User: The target is an ABM domain-containing protein.

Target sequence: MTGSGPRDVTYRRWRLRPGVPAEAVRDLLRARIAPHYRTLDPAVELDLEQLQDAAAVLAIARWPDRTSYDRATQGPAYQAWLEAYRPILDEWDRLVEFETEWFTRGLL

Starting minibinder: MRRLSEEEIEELYGRIEAFASIPLSYYLYRLMKEALENAGDPEERRRIRRKILKALAVVLELYPDNPAAREFVSDLREALEED

Predicted starting complex, target first:
Amino acid sequence: MTGSGPRDVTYRRWRLRPGVPAEAVRDLLRARIAPHYRTLDPAVELDLEQLQDAAAVLAIARWPDRTSYDRATQGPAYQAWLEAYRPILDEWDRLVEFETEWFTRGLL
Amino acid sequence: MRRLSEEEIEELYGRIEAFASIPLSYYLYRLMKEALENAGDPEERRRIRRKILKALAVVLELYPDNPAAREFVSDLREALEED
């Protein structure tokens, strides 16, 4: 018997701004972004990969299920969380620029 | 591109937050704020306009059958074409 229900995964491709090393993005994610996400949902798994043929990184978030994601983004605690996240998003924005995103659901 | 007020930007941000992800919503919000901050610089205005248009294409790709997304894209595209 297979385990839990499907996982939802978000992928986001971010272009590195000129002169910004991928290590700076990794350090910010590790120091600020990942701890902030864990206050929203301690079960979320974050990853960061550098593209080999572009000045870009792929940010990956794996959620235990869709209900967890939906619940985390509703209610009054979420607004406080967003307010606290904005300075971190400003730091992130100085390093990278959004290109695109997509969503998958695990079949296993 | 016409000048969006702070109030209009907050309203548009609320509209996109209703159907889009945090990163996509925030990116468009920041671009609109950047456009306001650079309203007097024609070259920066053109650069920001191109970025907004690219992001709106992503919105349509991700939400092709969503009337709110189509209306949002239509409204912002119209504002981008005005002086």
């Amino acid at each position: 018997m297979t385990g839990s229900g499907p996982r939802d995964v978000t992928y986001r491709r971010w272009r590195l701004r000129p002169g910004v090393p991928a290590e700076a993005v990794r350090d910010l994610l590790r120091a600020r972004i990942a701890p902030h996400y864990r206050t929203l949902d301690p079960a979320v798994e974050l990853d960061l990969e550098q593209l080999q043929d572009a000045a870009a990184v792929l940010a990956i978030a794996r959620w235990p299920d869709r209900t967890s994601y939906d619940r985390a983004t509703q209610g009054p605690a979420y607004q406080a969380w967003l307010e606290a996240y904005r300075p971190i998003l400003d730091e992130w924005d100085r390093l990278v620029e959004f290109e695109t995103e997509w969503f998958t659901r695990g079949l296993l | 591109m016409r000048r969006l007020s702070e109030e209009e930007i907050e309203e548009l941000y609320g509209r996109i937050e209703a159907f889009a992800s945090i990163p996509l919503s925030y990116y468009l919000y920041r671009l609109m704020k950047e456009a306001l901050e650079n309203a007097g610089d024609p070259e920066e205005r053109r650069r920001i306009r191109r970025k907004i248009l690219k992001a709106l294409a992503v919105v349509l790709e991700l939400y092709p059958d969503n009337p709110a997304a189509r209306e949002f894209v239509s409204d912002l595209r119209e504002a981008l074409e005005e002086d």

Every structure and binding outcome here comes from prediction, and none from measurement.

The first round pairs Y26A with Y27E. In the binder's second helix, Y26 rests on target L89 and hydrogen-bonds to D90, while Y27 lies against target E97 and F98 and hydrogen-bonds to E97. Does the pair strengthen the binder's hold on the target?

Reply: No, predicted binding gets much weaker, and the binder has no reliable placement. Losing two rings and their hydrogen bonds probably hurts, as may putting a negative charge near target E97, but the effects can't be separated. The starting design remains the template, the best so far, on which each new replacement is made.

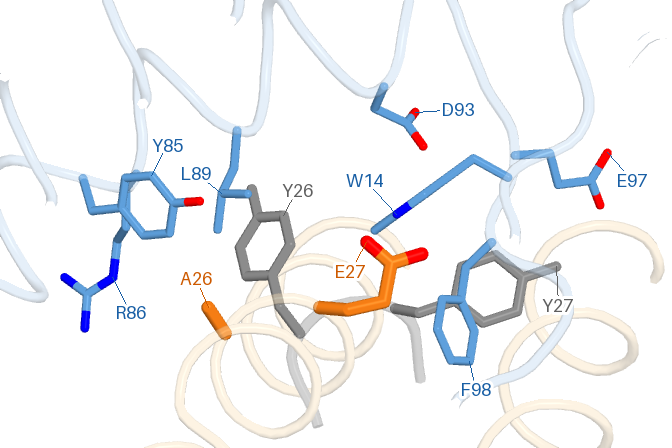
Y26A and Y27E near target L89, E97 and F98, with old side chains in gray, new ones in orange and target residues in blue. Here and below, any dashes link polar atoms that lie close in one sampled model; the text goes by what most predictions agree on, which may be fewer bonds.

User: Will Y26L alone, replacing the tyrosine that meets target L89 and D90, let the binder engage more strongly?

Reply: No, less strongly in the prediction, and its position becomes uncertain. Leucine is hydrophobic but offers neither a flat ring for target L89 nor a hydroxyl for D90, which suggests that greasiness alone is not enough here.

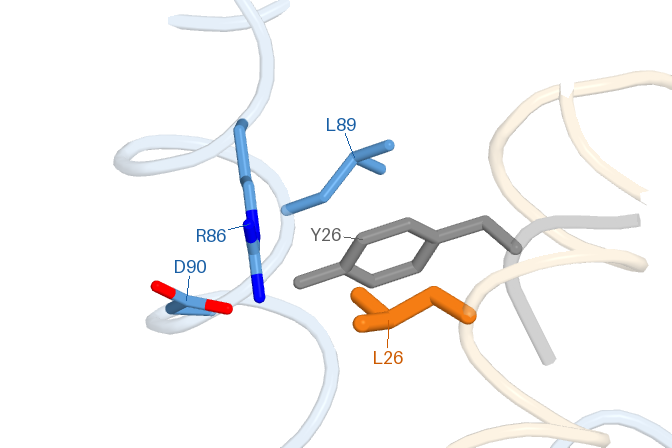
Y26L beside target R86, L89 and D90.

User: How does Y27P, at the tyrosine lying on target E97 and F98, change affinity?

Reply: It is predicted to lower it sharply. No dependable complex emerges. Proline removes the ring and hydroxyl, and with no backbone amide hydrogen it may also distort the second helix.

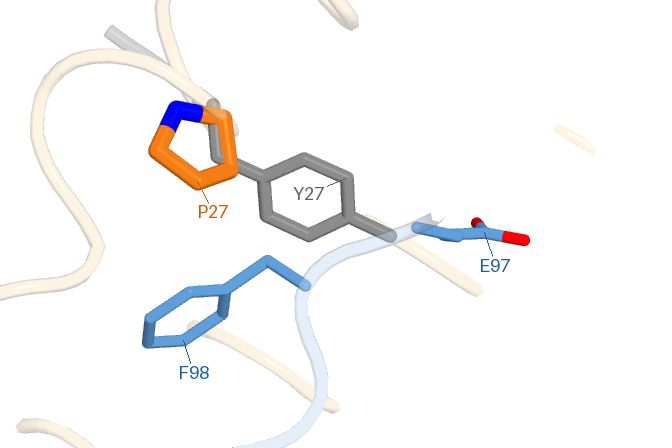
Y27P laid onto the template's pose, with target E97 and F98.

User: Binder Y13, in the first helix, grazes target R86, and binder L24, in the second, sits against target F98. What's the binding outcome of Y13Q with L24N?

Reply: A large predicted reduction, with no clear docking arrangement. Polar asparagine is probably a poor partner for target F98, although Y13Q could share the blame.

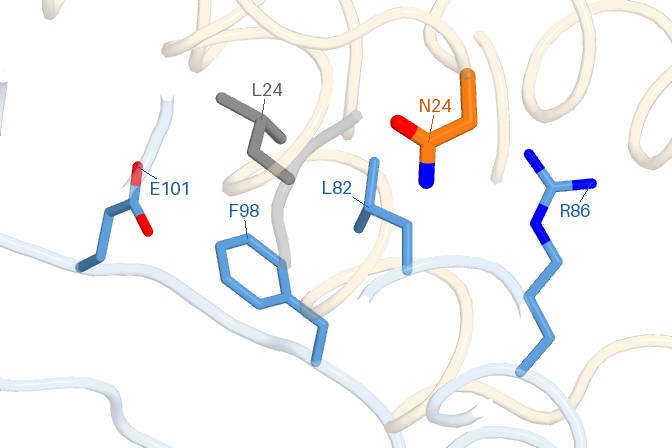
L24N overlaid on the template's pose, with target F98 and E101.

User: Binder R30, in the second helix, leans on target D93 and forms a salt bridge with it, close to the target's similarly charged R17. Does R30M strengthen the hold when combined with Y26F, at the contact with target L89 and D90?

Reply: No, modelled binding gets far weaker, and the new contacts can't be trusted. The pair removes both a hydrogen-bond donor for target D90 and a charge for D93, plausibly leaving that acidic patch without partners.

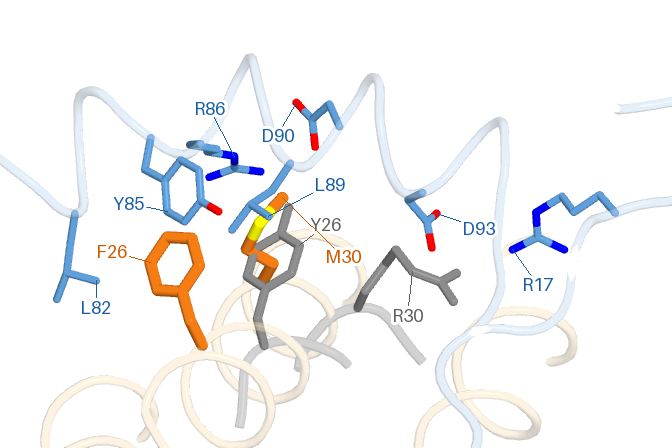
Y26F and R30M among target R17, L89, D90 and D93.

User: Will L24S, changing only the leucine against target F98, let the binder engage more strongly?

Reply: No, it is expected to engage less strongly, and where it sits is unclear. Serine is small and polar, so it probably leaves target F98 poorly covered. That also fits the earlier variant carrying asparagine here.

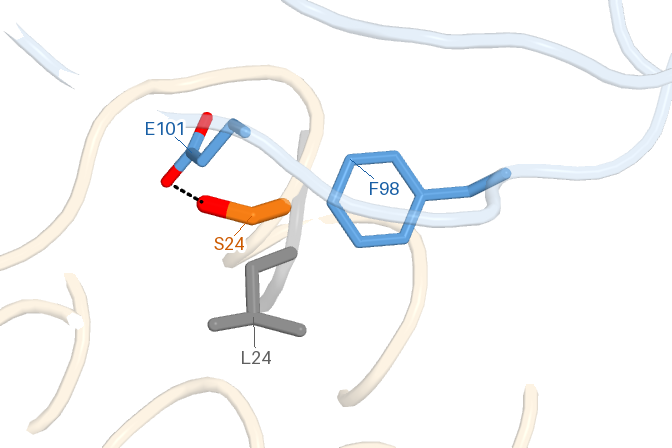
L24S next to target F98 and E101.

User: How does R30N, replacing the arginine paired with target D93, change affinity?

Reply: The prediction leaves it about unchanged, so the template stays. Binder N30 hydrogen-bonds to target D93, and binder Y26 gains contact with target R86. A neutral polar partner apparently can stand in for the salt bridge, perhaps partly because it avoids repelling target R17.

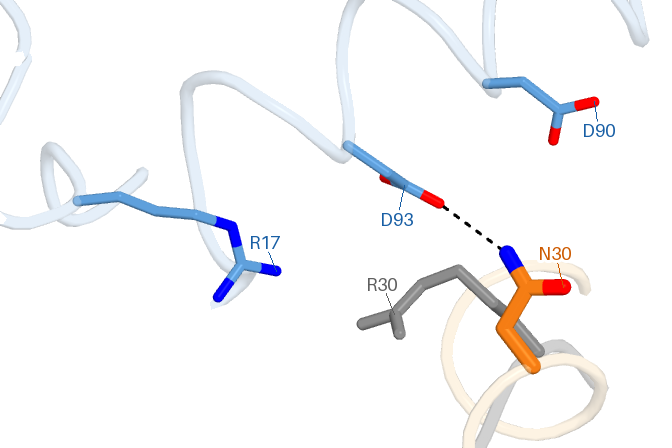
R30N with target R17, D90 and D93.

User: What's the binding outcome of Y27L, at the tyrosine that covers target F98 and hydrogen-bonds to E97?

Reply: A computed reduction, without a settled binding position. Leucine suits a helix, so backbone distortion is an unlikely cause. Together with the other replacements here, this points to a need for tyrosine's ring, its hydroxyl or both.

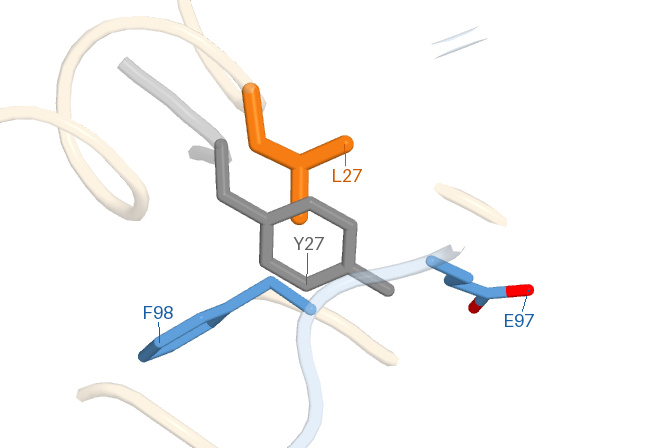
Y27L beside target E97 and F98.

User: Binder E61, in the third helix, has no consistent contact with the target. Does E61R strengthen the hold?

Reply: Yes, it strengthens predicted binding, and this variant becomes the template. R61 hydrogen-bonds to target T100 and the backbone of E101. Elsewhere, binder Y26 meets target D93, and binder K51 comes near the positive target R15. Arginine probably helps by offering hydrogen-bond donors to an acidic strand that would tend to repel glutamate.

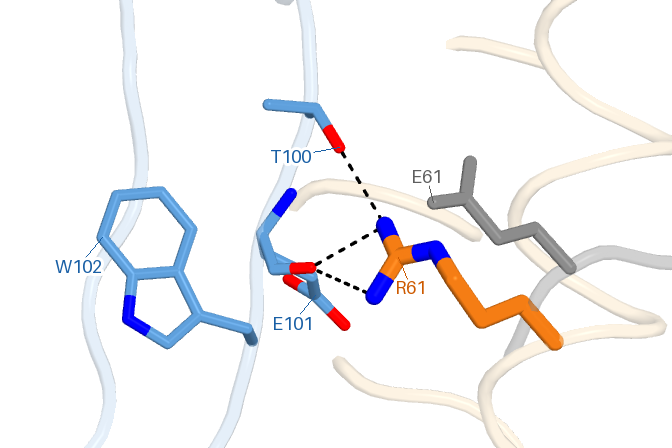
E61R alongside target T100, E101 and W102.

User: Will R30W, at the arginine bridging to target D93 near target R17, let this template engage more strongly?

Reply: No, far less strongly according to the prediction, which yields no trustworthy arrangement. Tryptophan is probably too bulky and hydrophobic for a charged patch that accepts arginine or asparagine.

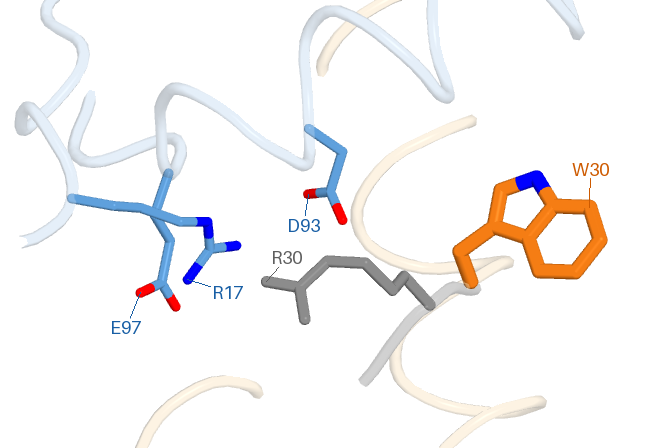
R30W among target R17, D93 and E97.

User: How does R61M, replacing the arginine bonded to target T100 and E101, change affinity?

Reply: It lowers the expected affinity. M61 only brushes target T100. Nearby contacts shift too: binder Y26 leaves target D93, while binder R30 gains a salt bridge to target D90. Methionine is long and flexible but its side chain cannot donate hydrogen bonds, so arginine's benefit likely comes from its charged tip.

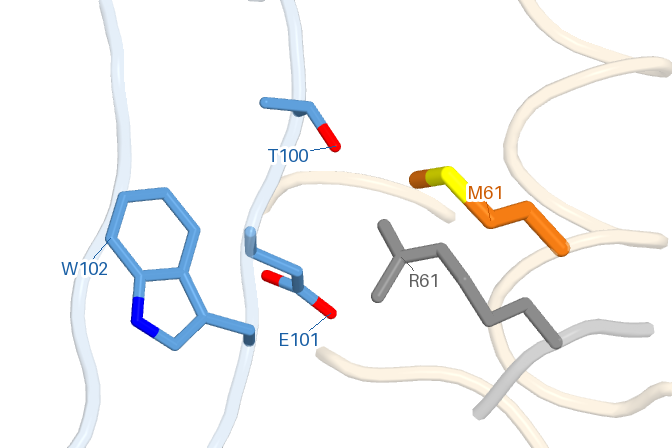
R61M alongside target T100, E101 and W102.

User: Binder P23, near the start of the second helix, nestles against target R12 and W14. What's the binding outcome of P23E?

Reply: A large predicted improvement, so P23E joins E61R in the template. E23 keeps both contacts, forms a salt bridge with target R12 and hydrogen-bonds to target Y37 and Y85. Binder V58 and Y63 also reach target F98 and F103, respectively, though binder Y26 loses touch with target D93. The site seems made for a carboxylate, with a positive charge and two hydroxyls that proline's side chain cannot use.

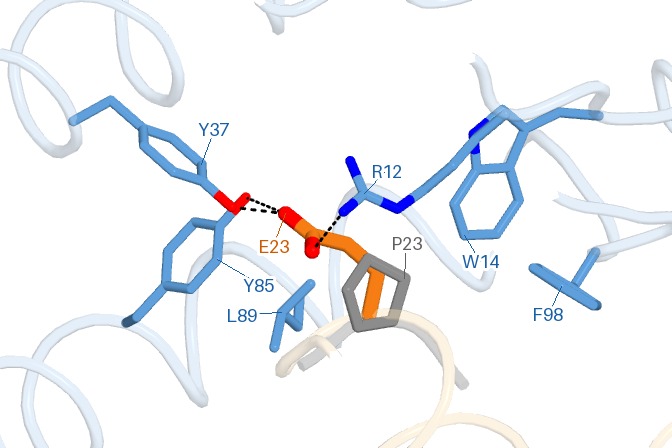
P23E with target R12, W14, Y37 and Y85.

User: Does E23Y, at the glutamate now touching target R12, W14, Y37 and Y85, strengthen the hold?

Reply: No, computed binding gets much weaker, and the binder's placement is doubtful. Despite the aromatic neighbours, tyrosine probably crowds the site, and it lacks the charge to pair with target R12.

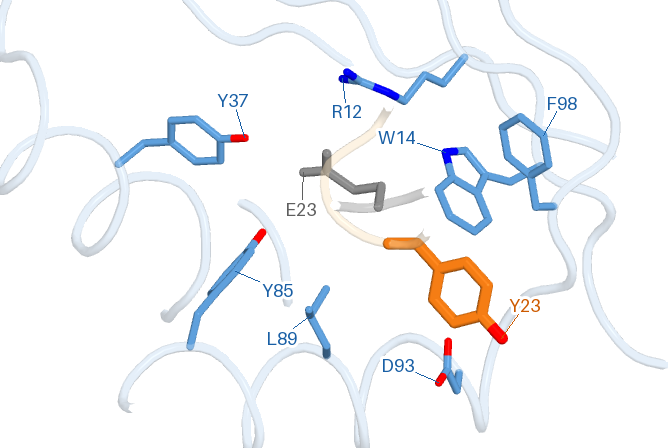
E23Y with target R12, W14, Y37 and Y85.

User: Binder I22 opens the second helix against target W81, L82 and Y85. Will I22L let the binder engage more strongly?

Reply: No, less strongly as modelled. L22 touches the same residues, and binder L24 gains contact with target E101. However, binder E23 loses its hydrogen bond to target Y85, and binder V58 and Y63 come away from target F98 and F103. Leucine's different branching may nudge the whole binder out of position.

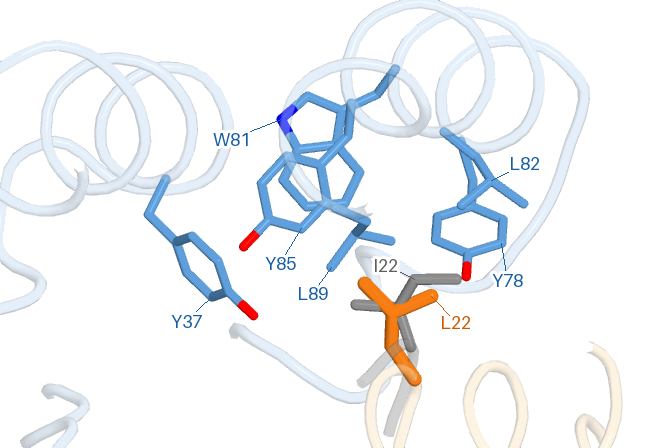
I22L against target W81, L82 and Y85.

User: How does R30F, at the salt bridge to target D93 beside target R17, change affinity?

Reply: It is predicted to lower it. F30 makes no lasting contact with the target. Phenylalanine has no polar group to offer target D93, which fits the idea that this position needs a hydrophilic side chain.

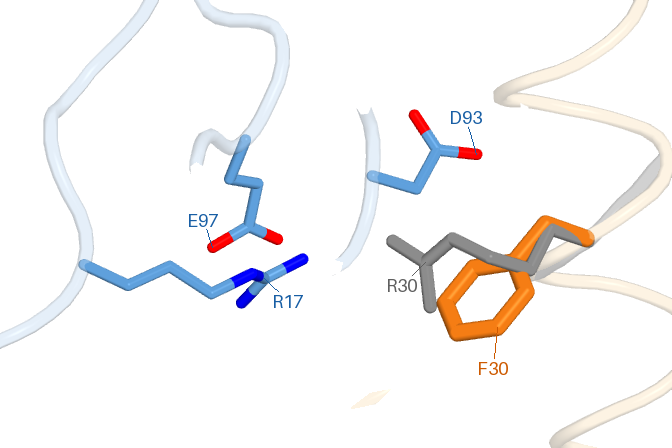
R30F near target R17, D93 and E97.

User: The binder's E17, in its first helix, just skims target L82. What's the binding outcome of E17F?

Reply: A large reduction in predicted binding. F17 settles against target L82, but binder I22 loses that contact, and binder K51 no longer rests on target E97 or lies near R15. The big ring may displace its neighbour and tilt the binder, costing more than the new contact gains.

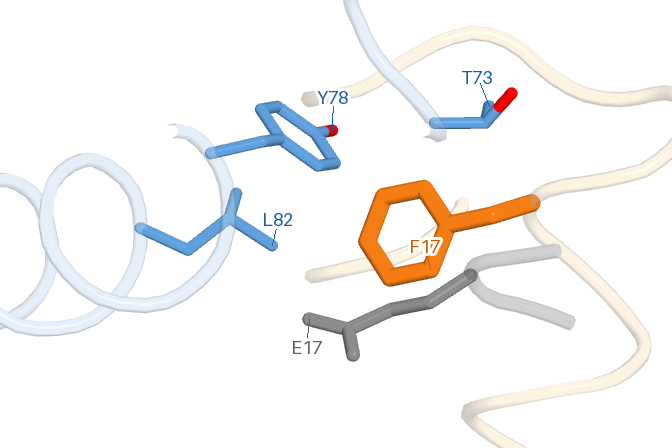
E17F near target T73, Y78 and L82.

User: Does E17T with I22A strengthen the hold? In the template, E17 lightly touches target L82, and I22 lies against target W81, L82 and Y85.

Reply: Yes, it strengthens modelled binding, and both replacements enter the template. T17 rests on target L82, while A22 keeps target W81 and Y85. Binder E10 gains a salt bridge to target R86, and binder E23 and Y26 fit more closely against target Y85 and D90, respectively. Smaller side chains may let the helices sit closer to the target, but neither replacement is tried alone, so the credit belongs to the pair.

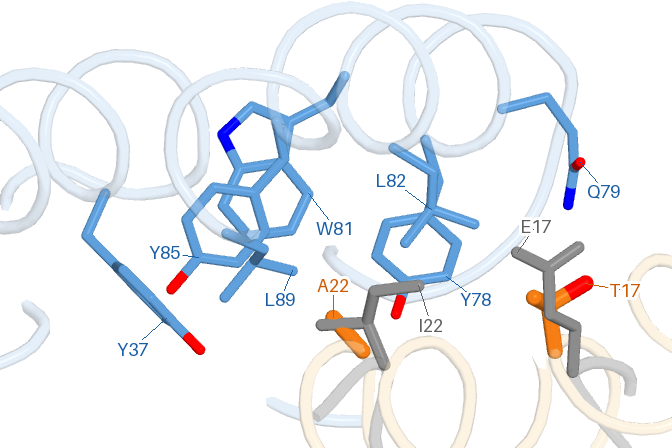
E17T and I22A facing target W81, L82 and Y85.

User: Binder A39, in a loop, and A68, in the fourth helix, have no regular target partners. Will A39K with A68L let the binder engage more strongly?

Reply: No, about as strongly in the prediction, so neither is kept. Both new side chains also lack stable target contacts, which probably explains the lack of effect.

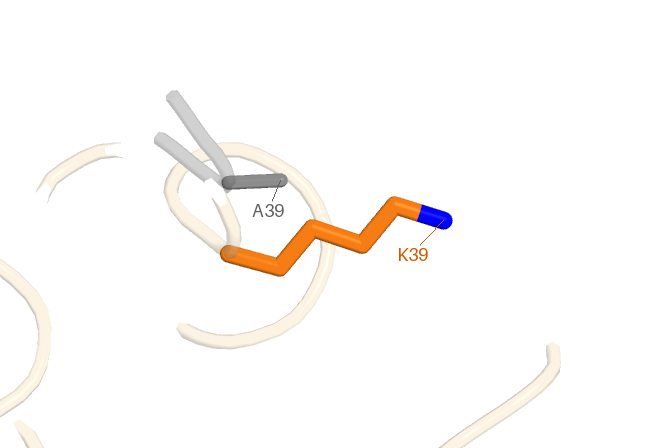
A39K, with no target residue close enough to draw.

User: How does L36R, at a second-helix leucine with no persistent target contact, change affinity?

Reply: Expected affinity stays about the same, and the template is retained. R36 finds no target partner either. Binder Y26 trades some contact with target D90 for D93, and binder E10 and Y13 lose their interactions with target R86. The contacts don't explain why those losses cost so little.

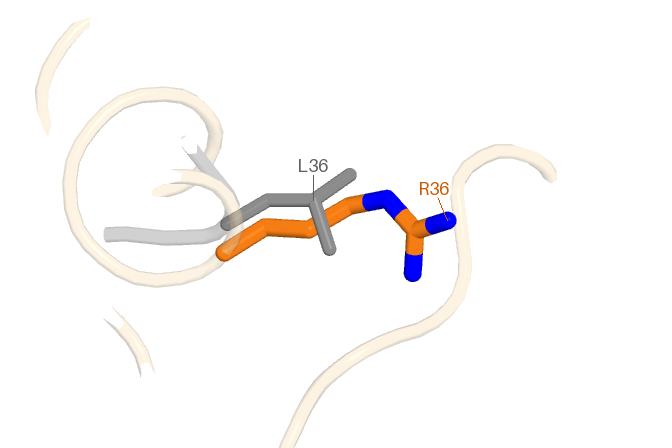
L36R, with no target residue near enough to show.

User: Which design comes out best overall?

Reply: The one carrying E17T, I22A, P23E and E61R. It is predicted to bind far better than the starting design, and its interface is modelled with confidence.

Its sequence is: MRRLSEEEIEELYGRITAFASAELSYYLYRLMKEALENAGDPEERRRIRRKILKALAVVLRLYPDNPAAREFVSDLREALEED

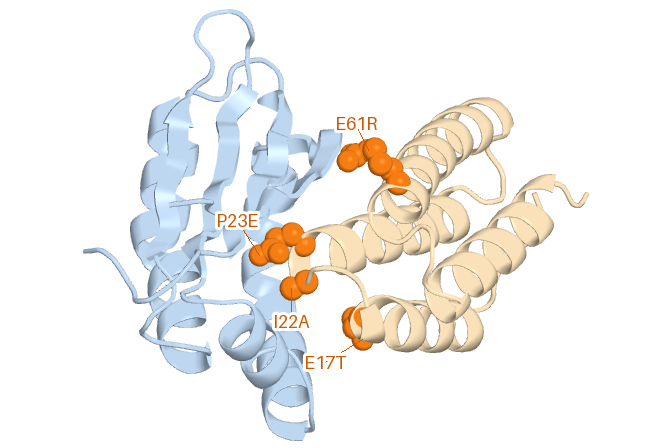
The final complex, with the target in pale blue, the binder in pale orange and the side chains changed from the start as orange spheres.

User: What does this target want from a binder?

Reply: The predictions favor polar groups matched to specific target sites. The clearest is glutamate at binder position 23, facing target R12, Y37 and Y85. Arginine at 61 adds hydrogen bonds to the target strand at T100 and E101. Position 30 favors a hydrophilic partner for target D93, with arginine and asparagine doing about equally well in the starting design.

Around these, they favor tyrosines at binder positions 26 and 27, whose rings cover target L89 and F98 while their hydroxyls can reach D90 and E97, and leucine at 24 against target F98. Threonine at binder position 17 and alanine at 22 are favored as a pair against the target helix bearing W81, L82 and Y85.

Other contacts in the final model are never tested singly: binder E10, Y13 and Y29 gather around target R86, and binder S21, K51, V58, L62 and Y63 line the target strand from E97 to F103.

The predictions argue against aromatic side chains at binder positions 17, 23 and 30, leucine at 22, small polar residues at 24, methionine at 61, and giving up either central tyrosine. The replacements tried away from the interface bring no predicted gain.